Changing a nanobody against a Streptomyces OmpR/PhoB-type domain

The surface that this nanobody covered was made of two helical stretches and the loops leading into them, with charged and polar side chains set around a small hydrophobic patch. It belonged to the target, an OmpR/PhoB-type domain-containing protein from Streptomyces. Every structure and every effect on binding described here was computed, not measured.

Target sequence: MLVARLRALARRAAAVAPPVLAGSDLSLDVAGRVCRRAGARVELTPREFAVLELLARRAGQAVSKTDLLYHAWPDEAVDPNLVEAHVSALRKKVDAAFHRKSLQTVRGIGYRLVDDRERD

Starting nanobody: QVQLQESGGGLVQAGGSLRLSCAASGSISDNDIVGWYRQAPGKQREFVAISADGDTFYAGSVKGRFTISRDNAKNTVYLQMNSLEPEDTAVYYCNVEQGAGQYWGQGTQVTVSA

Predicted complex (target, then binder):
Amino acid sequence: MLVARLRALARRAAAVAPPVLAGSDLSLDVAGRVCRRAGARVELTPREFAVLELLARRAGQAVSKTDLLYHAWPDEAVDPNLVEAHVSALRKKVDAAFHRKSLQTVRGIGYRLVDDRERD
Amino acid sequence: QVQLQESGGGLVQAGGSLRLSCAASGSISDNDIVGWYRQAPGKQREFVAISADGDTFYAGSVKGRFTISRDNAKNTVYLQMNSLEPEDTAVYYCNVEQGAGQYWGQGTQVTVSA
């Protein structure tokens, strides 16, 4: 009985991870590896999650392709095209599917995560 | 869980062509990231080609010579390699990112003789 109640409370806490930016509908539970947009769970690959995690940790700031490479591909000989490919996949999953444009390209630098949610 | 098996490697003369195939044990969809990597003796595994969100991306050293493609109906990823050079000699690995997982094949040897 008590163990089941504790497990239910833990699941509820994980399900309501705080938003990436204040007022944003995007949330990232790093420990549980769960991404949500507009309350819906978004399934990300390990690489996609790692890329989004760094962008979220530095939300509002431009993050270079080099920093993203070292974060998501720490033990590989890497190419900036890996970041471009994974940002493209992320945009499909967390932006296009929700009619958002929160993942921005910062020309000459890299990428930035912002809160672009429309007001209702 | 996805298991990947590469085939199509072998010995080829410089200037020649090979087509690598990667058969997946499960379904591959347009939402999956598929790619080819290679590793020469004494070097780190390096990116060759990747297909994501309907777009393709290539390492500078192979751009214009290699083409990644896939046939989702056959759960197969391909790498067409043209104008091969001795520097392309390596073990080639297929990679699929699907759901919360990332999967690798066992590799296929490509050897390009002068």
């Amino acid at each position: 009985m008590l163990v089941a109640r504790l497990r239910a409370l833990a699941r509820r806490a994980a399900a309501v991870a705080p938003p990436v930016l204040a007022g944003s509908d995007l949330s990232l539970d790093v420990a549980g590896r769960v991404c949500r947009r507009a309350g819906a769970r978004v399934e990300l690959t390990p690489r996609e999650f790692a890329v989004l995690e760094l962008l979220a940790r530095r939300a509002g700031q431009a993050v270079s392709k080099t920093d993203l490479l070292y974060h998501a591909w720490p033990d590989e000989a890497v190419d900036p095209n890996l970041v471009e490919a994974h940002v493209s996949a992320l945009r499909k999953k967390v932006d296009a599917a929700f009619h958002r444009k929160s993942l921005q390209t910062v020309r000459g630098i890299g990428y930035r995560l912002v809160d672009d949610r429309e007001r209702d | 869980q996805v298991q990947l098996q590469e085939s199509g490697g072998g010995l080829v003369q410089a200037g020649g062509s090979l087509r690598l195939s990667c058969a997946a044990s499960g379904s591959i969809s347009d939402n999956d990231i598929v790619g080819w990597y290679r590793q020469a003796p004494g070097k780190q595994r390096e990116f060759v080609a990747i297909s994501a969100d309907g777009d393709t991306f290539y390492a500078g050293s192979v751009k214009g010579r290699f083409t990644i493609s896939r046939d989702n109906a056959k759960n197969t990823v391909y790498l067409q390699m043209n104008s091969l050079e001795p520097e392309d000699t390596a073990v080639y690995y297929c990679n699929v990112e699907q759901g919360a997982g990332q999967y690798w094949g066992q590799g296929t040897q490509v050897t390009v003789s002068a």

Residues are numbered sequentially along each chain, not by an antibody scheme. In the starting model, the binder's Ile33, Ile50 and Phe57 lay against the target helix bearing Ala85, while framework residues Tyr37 and Phe47 covered the target's Leu82. From CDR3, Glu97 hydrogen-bonded to the target's Thr45 and His86, and Gln102 to its Arg47. Each mutant was compared with the parent sequence, meaning the best design up to that point.

The D30W mutant was predicted to be a weaker binder than the parent sequence. Asp30, in CDR1, had only grazed the target's Lys92, and the tryptophan found no lasting partner. The binder's neighbouring Asn31 also lost its hydrogen bond to Lys92, and its Ala52 came away from the target's Ala85. A bulky ring may have unsettled this edge while removing a charge that suited the nearby lysine.

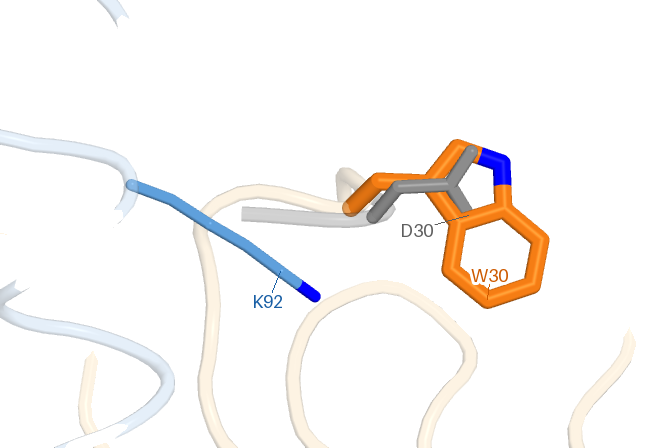
D30W beside the target's Lys92, with the old side chain in gray, the new one in orange and target residues in blue. Here and below, any dashes link polar atoms that lie close in one sampled model; the description keeps to bonds found in a majority of the models.

F57Y: a better binder, by prediction. The tyrosine, in CDR2, rested against the target's Asn81, Glu84 and Ala85 just as the phenylalanine had, so its own contacts did not explain the gain. In the framework, Gln44 reached the target's Glu76 and Phe47 formed a backbone hydrogen bond with its Ala77, while Tyr37 left its Leu82. F57Y was carried forward.

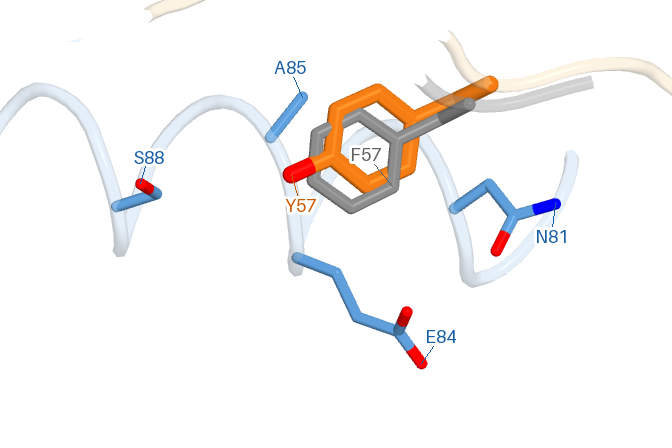
F57Y with the target's Asn81, Glu84, Ala85 and Ser88.

Consider G101D, which tended to leave predicted binding alone. Glycine and aspartate at this CDR3 position both merely brushed the target's Thr45 and Pro46, so the new charge had no partner. The binder's Gln102 lay less closely against the target's Arg47, at no evident cost. Gly101 was kept.

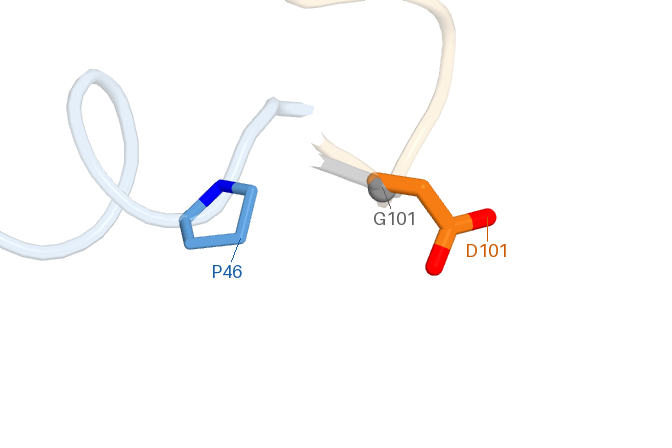
G101D near the target's Pro46.

With N95V in place, the binder underperformed the parent sequence in the predictions. Neither side chain, at the base of CDR3, made steady contact with the target. Yet the binder's Arg45 and Phe47 lost their backbone hydrogen bonds to the target's Ala77, and Gln102 lost its hydrogen bond to Arg47 of the target. The effect was presumably indirect, with the polar asparagine helping to position its neighbours.

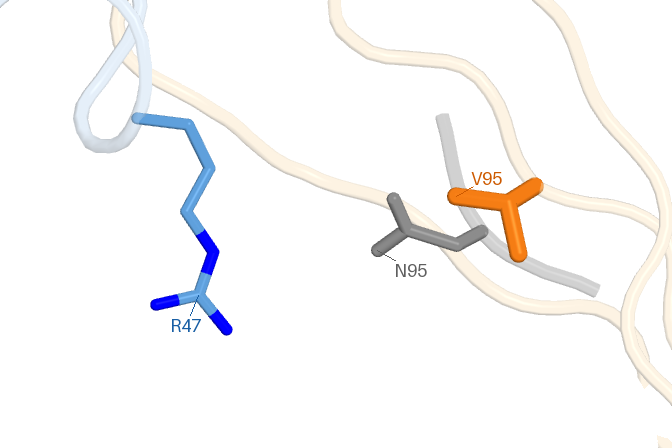
N95V with the target's Arg47.

The Y57T mutant was predicted to engage the target less strongly than the parent sequence did. Tyrosine had spanned the target's Asn81, Glu84 and Ala85, whereas the short threonine reached only Asn81. The binder's hydrogen bonds from Asp53 to the target's Ser88 and from Ala100 to its Glu43 also disappeared. New contacts from Phe47 and Ile50 to the target's Val78 and Leu82 apparently could not make up for the missing ring.

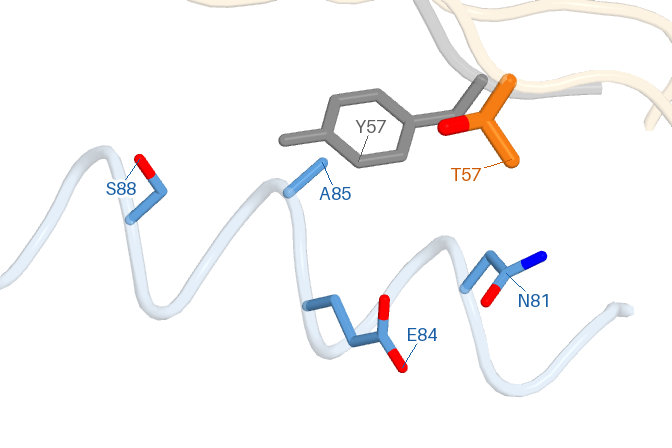
Y57T with the target's Asn81, Glu84, Ala85 and Ser88.

The N95L mutant was a far weaker predicted binder than the parent sequence, and it could not be placed reliably on the target. Asn95 had no direct contact to lose. Taken with the valine result, this suggested that a hydrophobic side chain here disturbed the binder's own binding face.

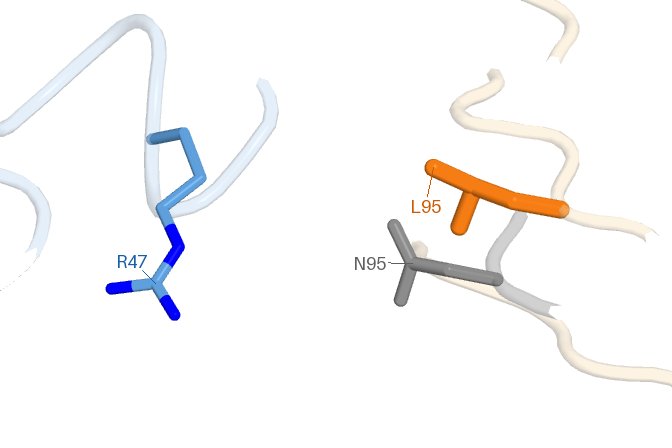
N95L with the target's Arg47.

Y57D: a much worse binder, as modelled. No trustworthy complex emerged. Aspartate removed the broad ring that had covered the target's Asn81, Glu84 and Ala85, and it would have put a negative charge near Glu84. Both effects probably contributed.

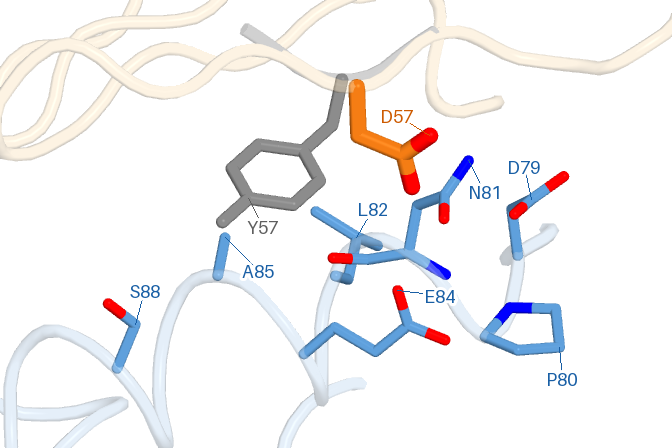
Y57D laid onto the earlier design's pose, with the target's Asp79 to Leu82, Glu84, Ala85 and Ser88.

Consider I33F+D53N, which left predicted binding about where it was. In CDR1, Phe33 kept the isoleucine's contacts with the target's Glu48, His86 and Ala89 and added Ala85. In CDR2, Asn53 still touched the target's Lys92 but lacked the aspartate's salt bridge to it and hydrogen bond to Ser88. Elsewhere, the binder's Ile50 gained a contact, while Asn31 and Ala100 lost hydrogen bonds. Extra packing may have offset the polar losses, but the two changes could not be judged separately, and neither was kept.

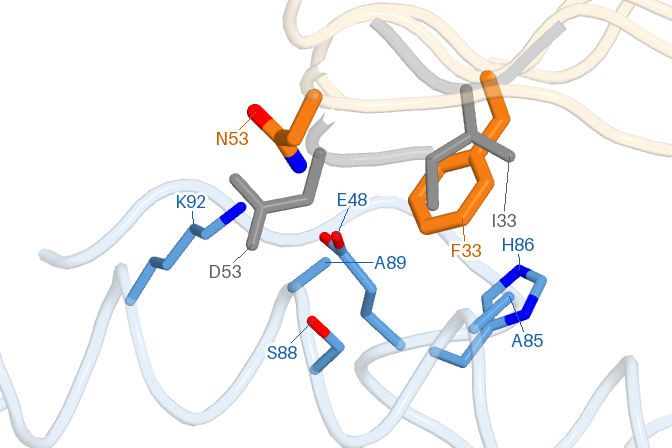
I33F+D53N with the target's Glu48, Ala85, His86, Ser88, Ala89 and Lys92.

With G99N in place, the binder matched the parent sequence in predicted binding. Gly99, in CDR3, had made a backbone hydrogen bond with the target's Thr45. Asparagine gave this up and leaned against the target's Glu43, which lost its hydrogen bond to the binder's Ala100. The trade seemed even, and the parent sequence stood.

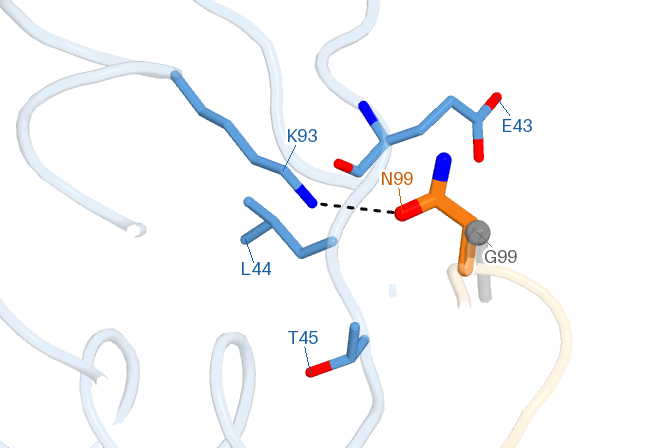
G99N with the target's Glu43, Leu44, Thr45 and Lys93.

The G99Y mutant was predicted to engage the target more strongly than the parent sequence did. Tyrosine likewise gave up the backbone bond to the target's Thr45 and lay against Glu43, but it also hydrogen-bonded to Arg41, which asparagine had not reached. Its length and polar tip probably made the difference. The binder's Asn31 shifted from the target's Lys92 to Lys93, and framework residues Gln44 and Arg45 lost their contacts with the target's Glu76 and Ala77. G99Y joined F57Y in the parent sequence.

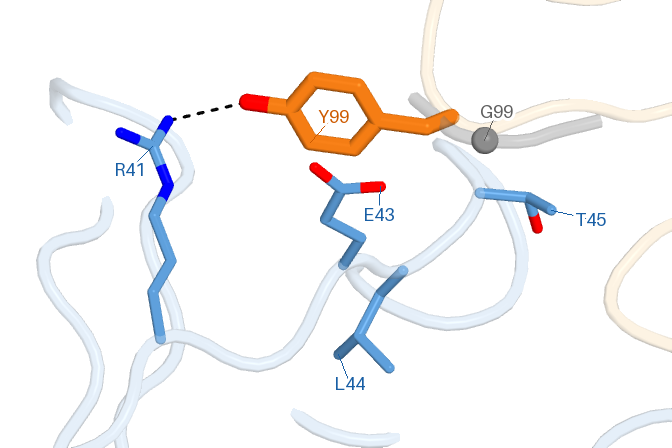
G99Y with the target's Arg41, Glu43, Leu44 and Thr45.

The A59G mutant was no different from the parent sequence in predicted binding. Ala59, at the end of CDR2, made only glancing contact with the target's Asp79, as did glycine. The methyl group evidently contributed little, and the change was not adopted.

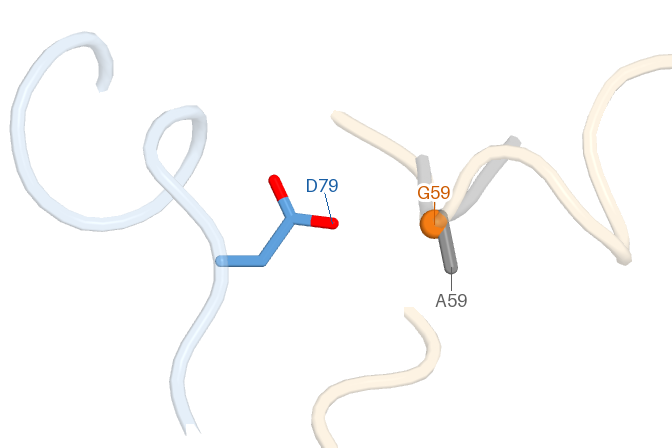
A59G near the target's Asp79.

I50S: a far worse binder, by prediction. Ile50, in CDR2, had pressed against the target's Ala85, and with serine the model found no convincing way to seat the binder. A small polar side chain probably left that hydrophobic spot poorly covered.

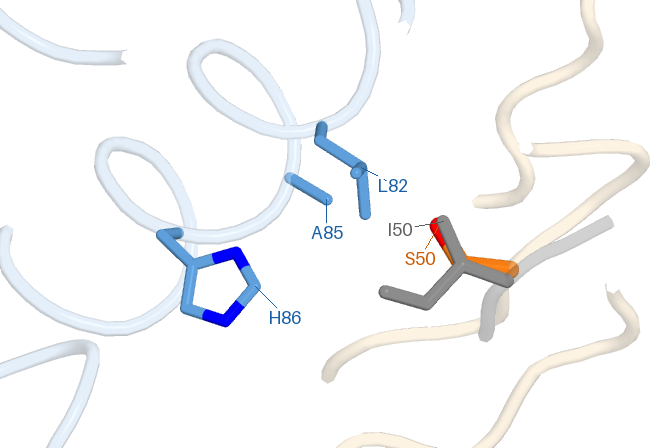
I50S with the target's Leu82, Ala85 and His86.

Consider A59K, which made no real difference to predicted binding. Although its charge was opposite to that of the target's Asp79, lysine only skimmed that residue, as alanine had. The binder's Arg45 gained a salt bridge to the target's Glu76 and a backbone bond to Ala77, and Asp53 bonded to the target's Ser88, while Ile50 slipped off its Ala85. These shifts brought no net benefit, and Ala59 stayed.

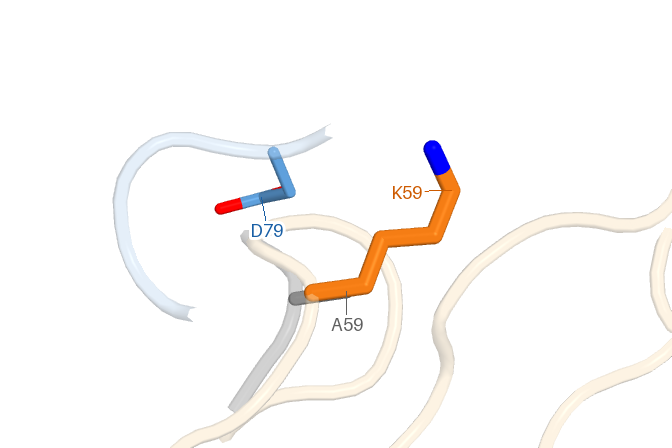
A59K near the target's Asp79.

With I50G+Y99N in place, the binder fell far short of the parent sequence in the predictions. Its position on the target became uncertain. The pair removed both the isoleucine that covered the target's Ala85 and the tyrosine that reached its Arg41. The serine result made position 50 the likelier culprit, since Asn99 had been tolerated earlier, but this mutant could not apportion the loss.

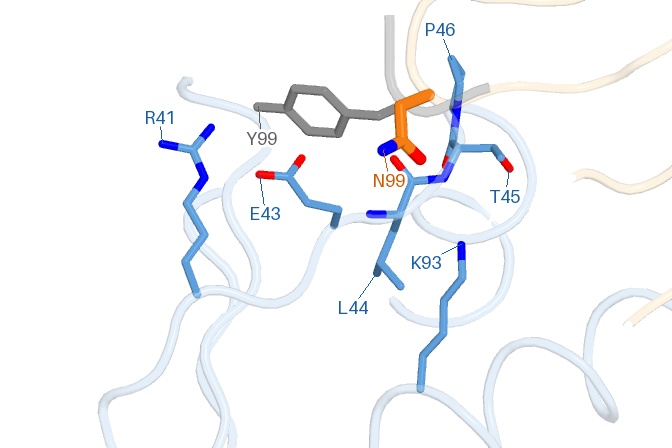
The Y99N change with the target's Arg41, Glu43 to Pro46 and Lys93.

The I50F+D53Y mutant was predicted to engage the target far less strongly than the parent sequence did. It yielded no dependable model of the complex. Phenylalanine may have been too large for the space Ile50 filled over the target's Ala85, and tyrosine could not reproduce the salt bridge from Asp53 to the target's Lys92. Either change, or both, could have been responsible.

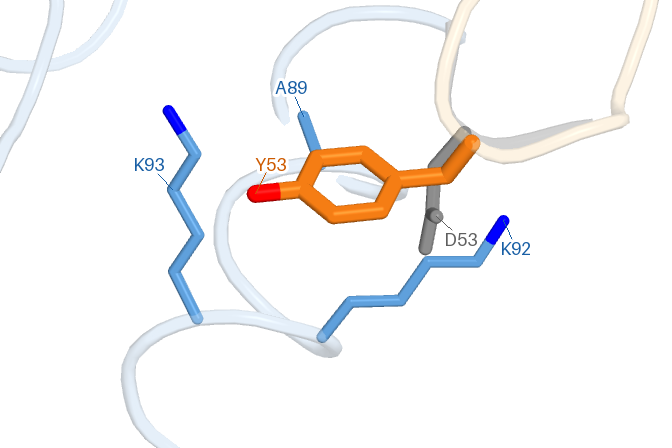
The D53Y change with the target's Ala89, Lys92 and Lys93.

The Y57L mutant was a much weaker predicted binder than the parent sequence. In this parent, Tyr57 lay across the target's Glu84 and Ala85 and hydrogen-bonded to Ser88. With leucine, no binding arrangement could be trusted. Hydrophobicity alone seemed insufficient here, and the flat face of a ring probably mattered.

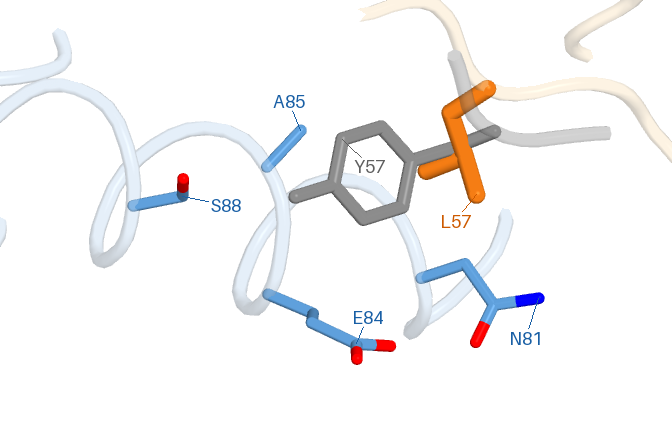
Y57L with the target's Asn81, Glu84, Ala85 and Ser88.

Y57D, now alongside Tyr99: again a far worse predicted binder. This time the complex could be modelled. Aspartate touched only the target's Asn81, abandoned the tyrosine's contacts with Ala85 and Ser88, and sat close to the like-charged Glu84. That supported the earlier inference of lost coverage compounded by repulsion.

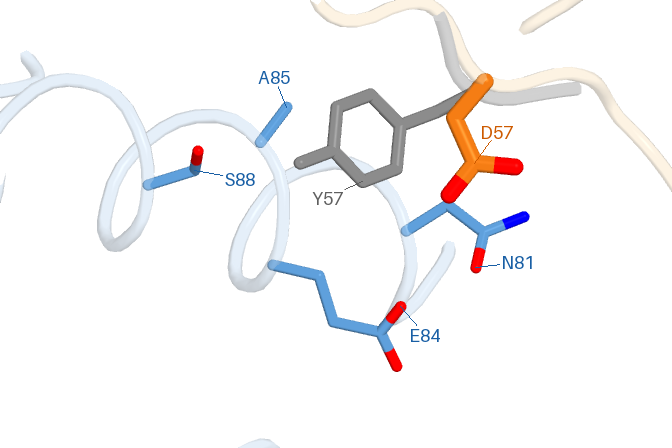
Y57D with the target's Asn81, Glu84, Ala85 and Ser88.

Consider I50V, which tended to leave predicted binding unchanged. Valine, one carbon smaller than isoleucine, touched the target's Leu82 and Ala85 only lightly. Unlike serine, it kept a branched hydrophobic side chain in place, which appeared to be enough. Ile50 was retained.

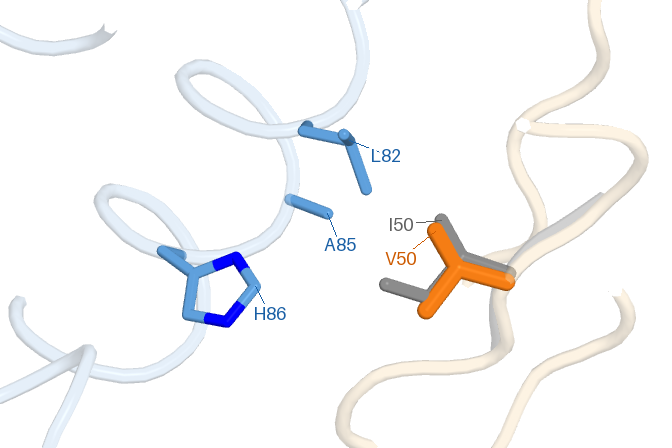
I50V with the target's Leu82, Ala85 and His86.

With Y57F+Q102E in place, the binder outperformed the parent sequence in the predictions. Phe57 lacked the tyrosine's hydrogen bond to the target's Ser88 but covered Asn81 as well as Glu84 and Ala85. In CDR3, Glu102 turned the glutamine's hydrogen bond with the target's Arg47 into a salt bridge. That charge pairing was a plausible source of the gain, especially as tyrosine had earlier beaten phenylalanine, but Q102E was never tried alone. Both changes were kept.

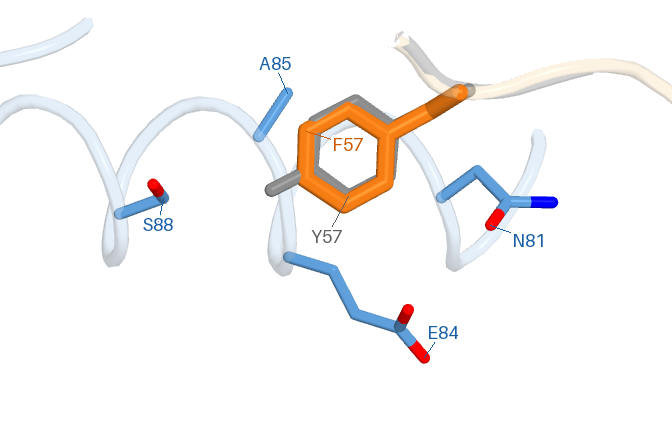
The Y57F change with the target's Asn81, Glu84, Ala85 and Ser88.

This mutant was the best design overall, with a confidently modelled interface and far better predicted binding than the starting nanobody. Because position 57 had returned to phenylalanine, it differed from the start only by G99Y+Q102E.

Final nanobody: QVQLQESGGGLVQAGGSLRLSCAASGSISDNDIVGWYRQAPGKQREFVAISADGDTFYAGSVKGRFTISRDNAKNTVYLQMNSLEPEDTAVYYCNVEQYAGEYWGQGTQVTVSA

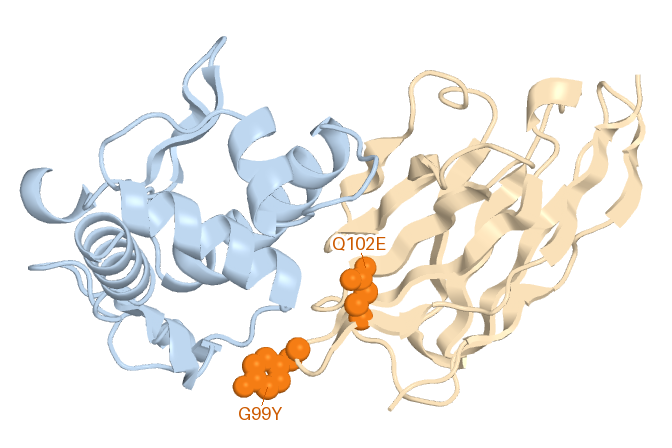
The whole final complex, with the target in pale blue, the binder in pale orange and the side chains that differ from the start as orange spheres.

Against this target, the predictions favored a hydrophobic centre over Ala85. The binder needed an aromatic ring at position 57, either phenylalanine or tyrosine, and a branched hydrophobic side chain at position 50, either isoleucine or valine. Around them in the final model, Ile33 lay against the target's Glu48 and His86, and Tyr37 and Phe47 covered its Leu82.

At the edges, the predictions favored polar groups able to reach the target's basic residues: Tyr99 for Arg41 and, with less certainty about its separate contribution, Glu102 for Arg47. The binder's Glu97 held the target's Thr45 and His86 in both the starting and final models, and Asp55 ended up paired with its Ser88 and Lys92, though neither binder position was varied. The changes tried at positions 59 and 101 mattered little. The predictions argued against tryptophan at 30, serine at 50, valine or leucine in place of Asn95, and losing the ring at 57, particularly to an acid facing the target's Glu84.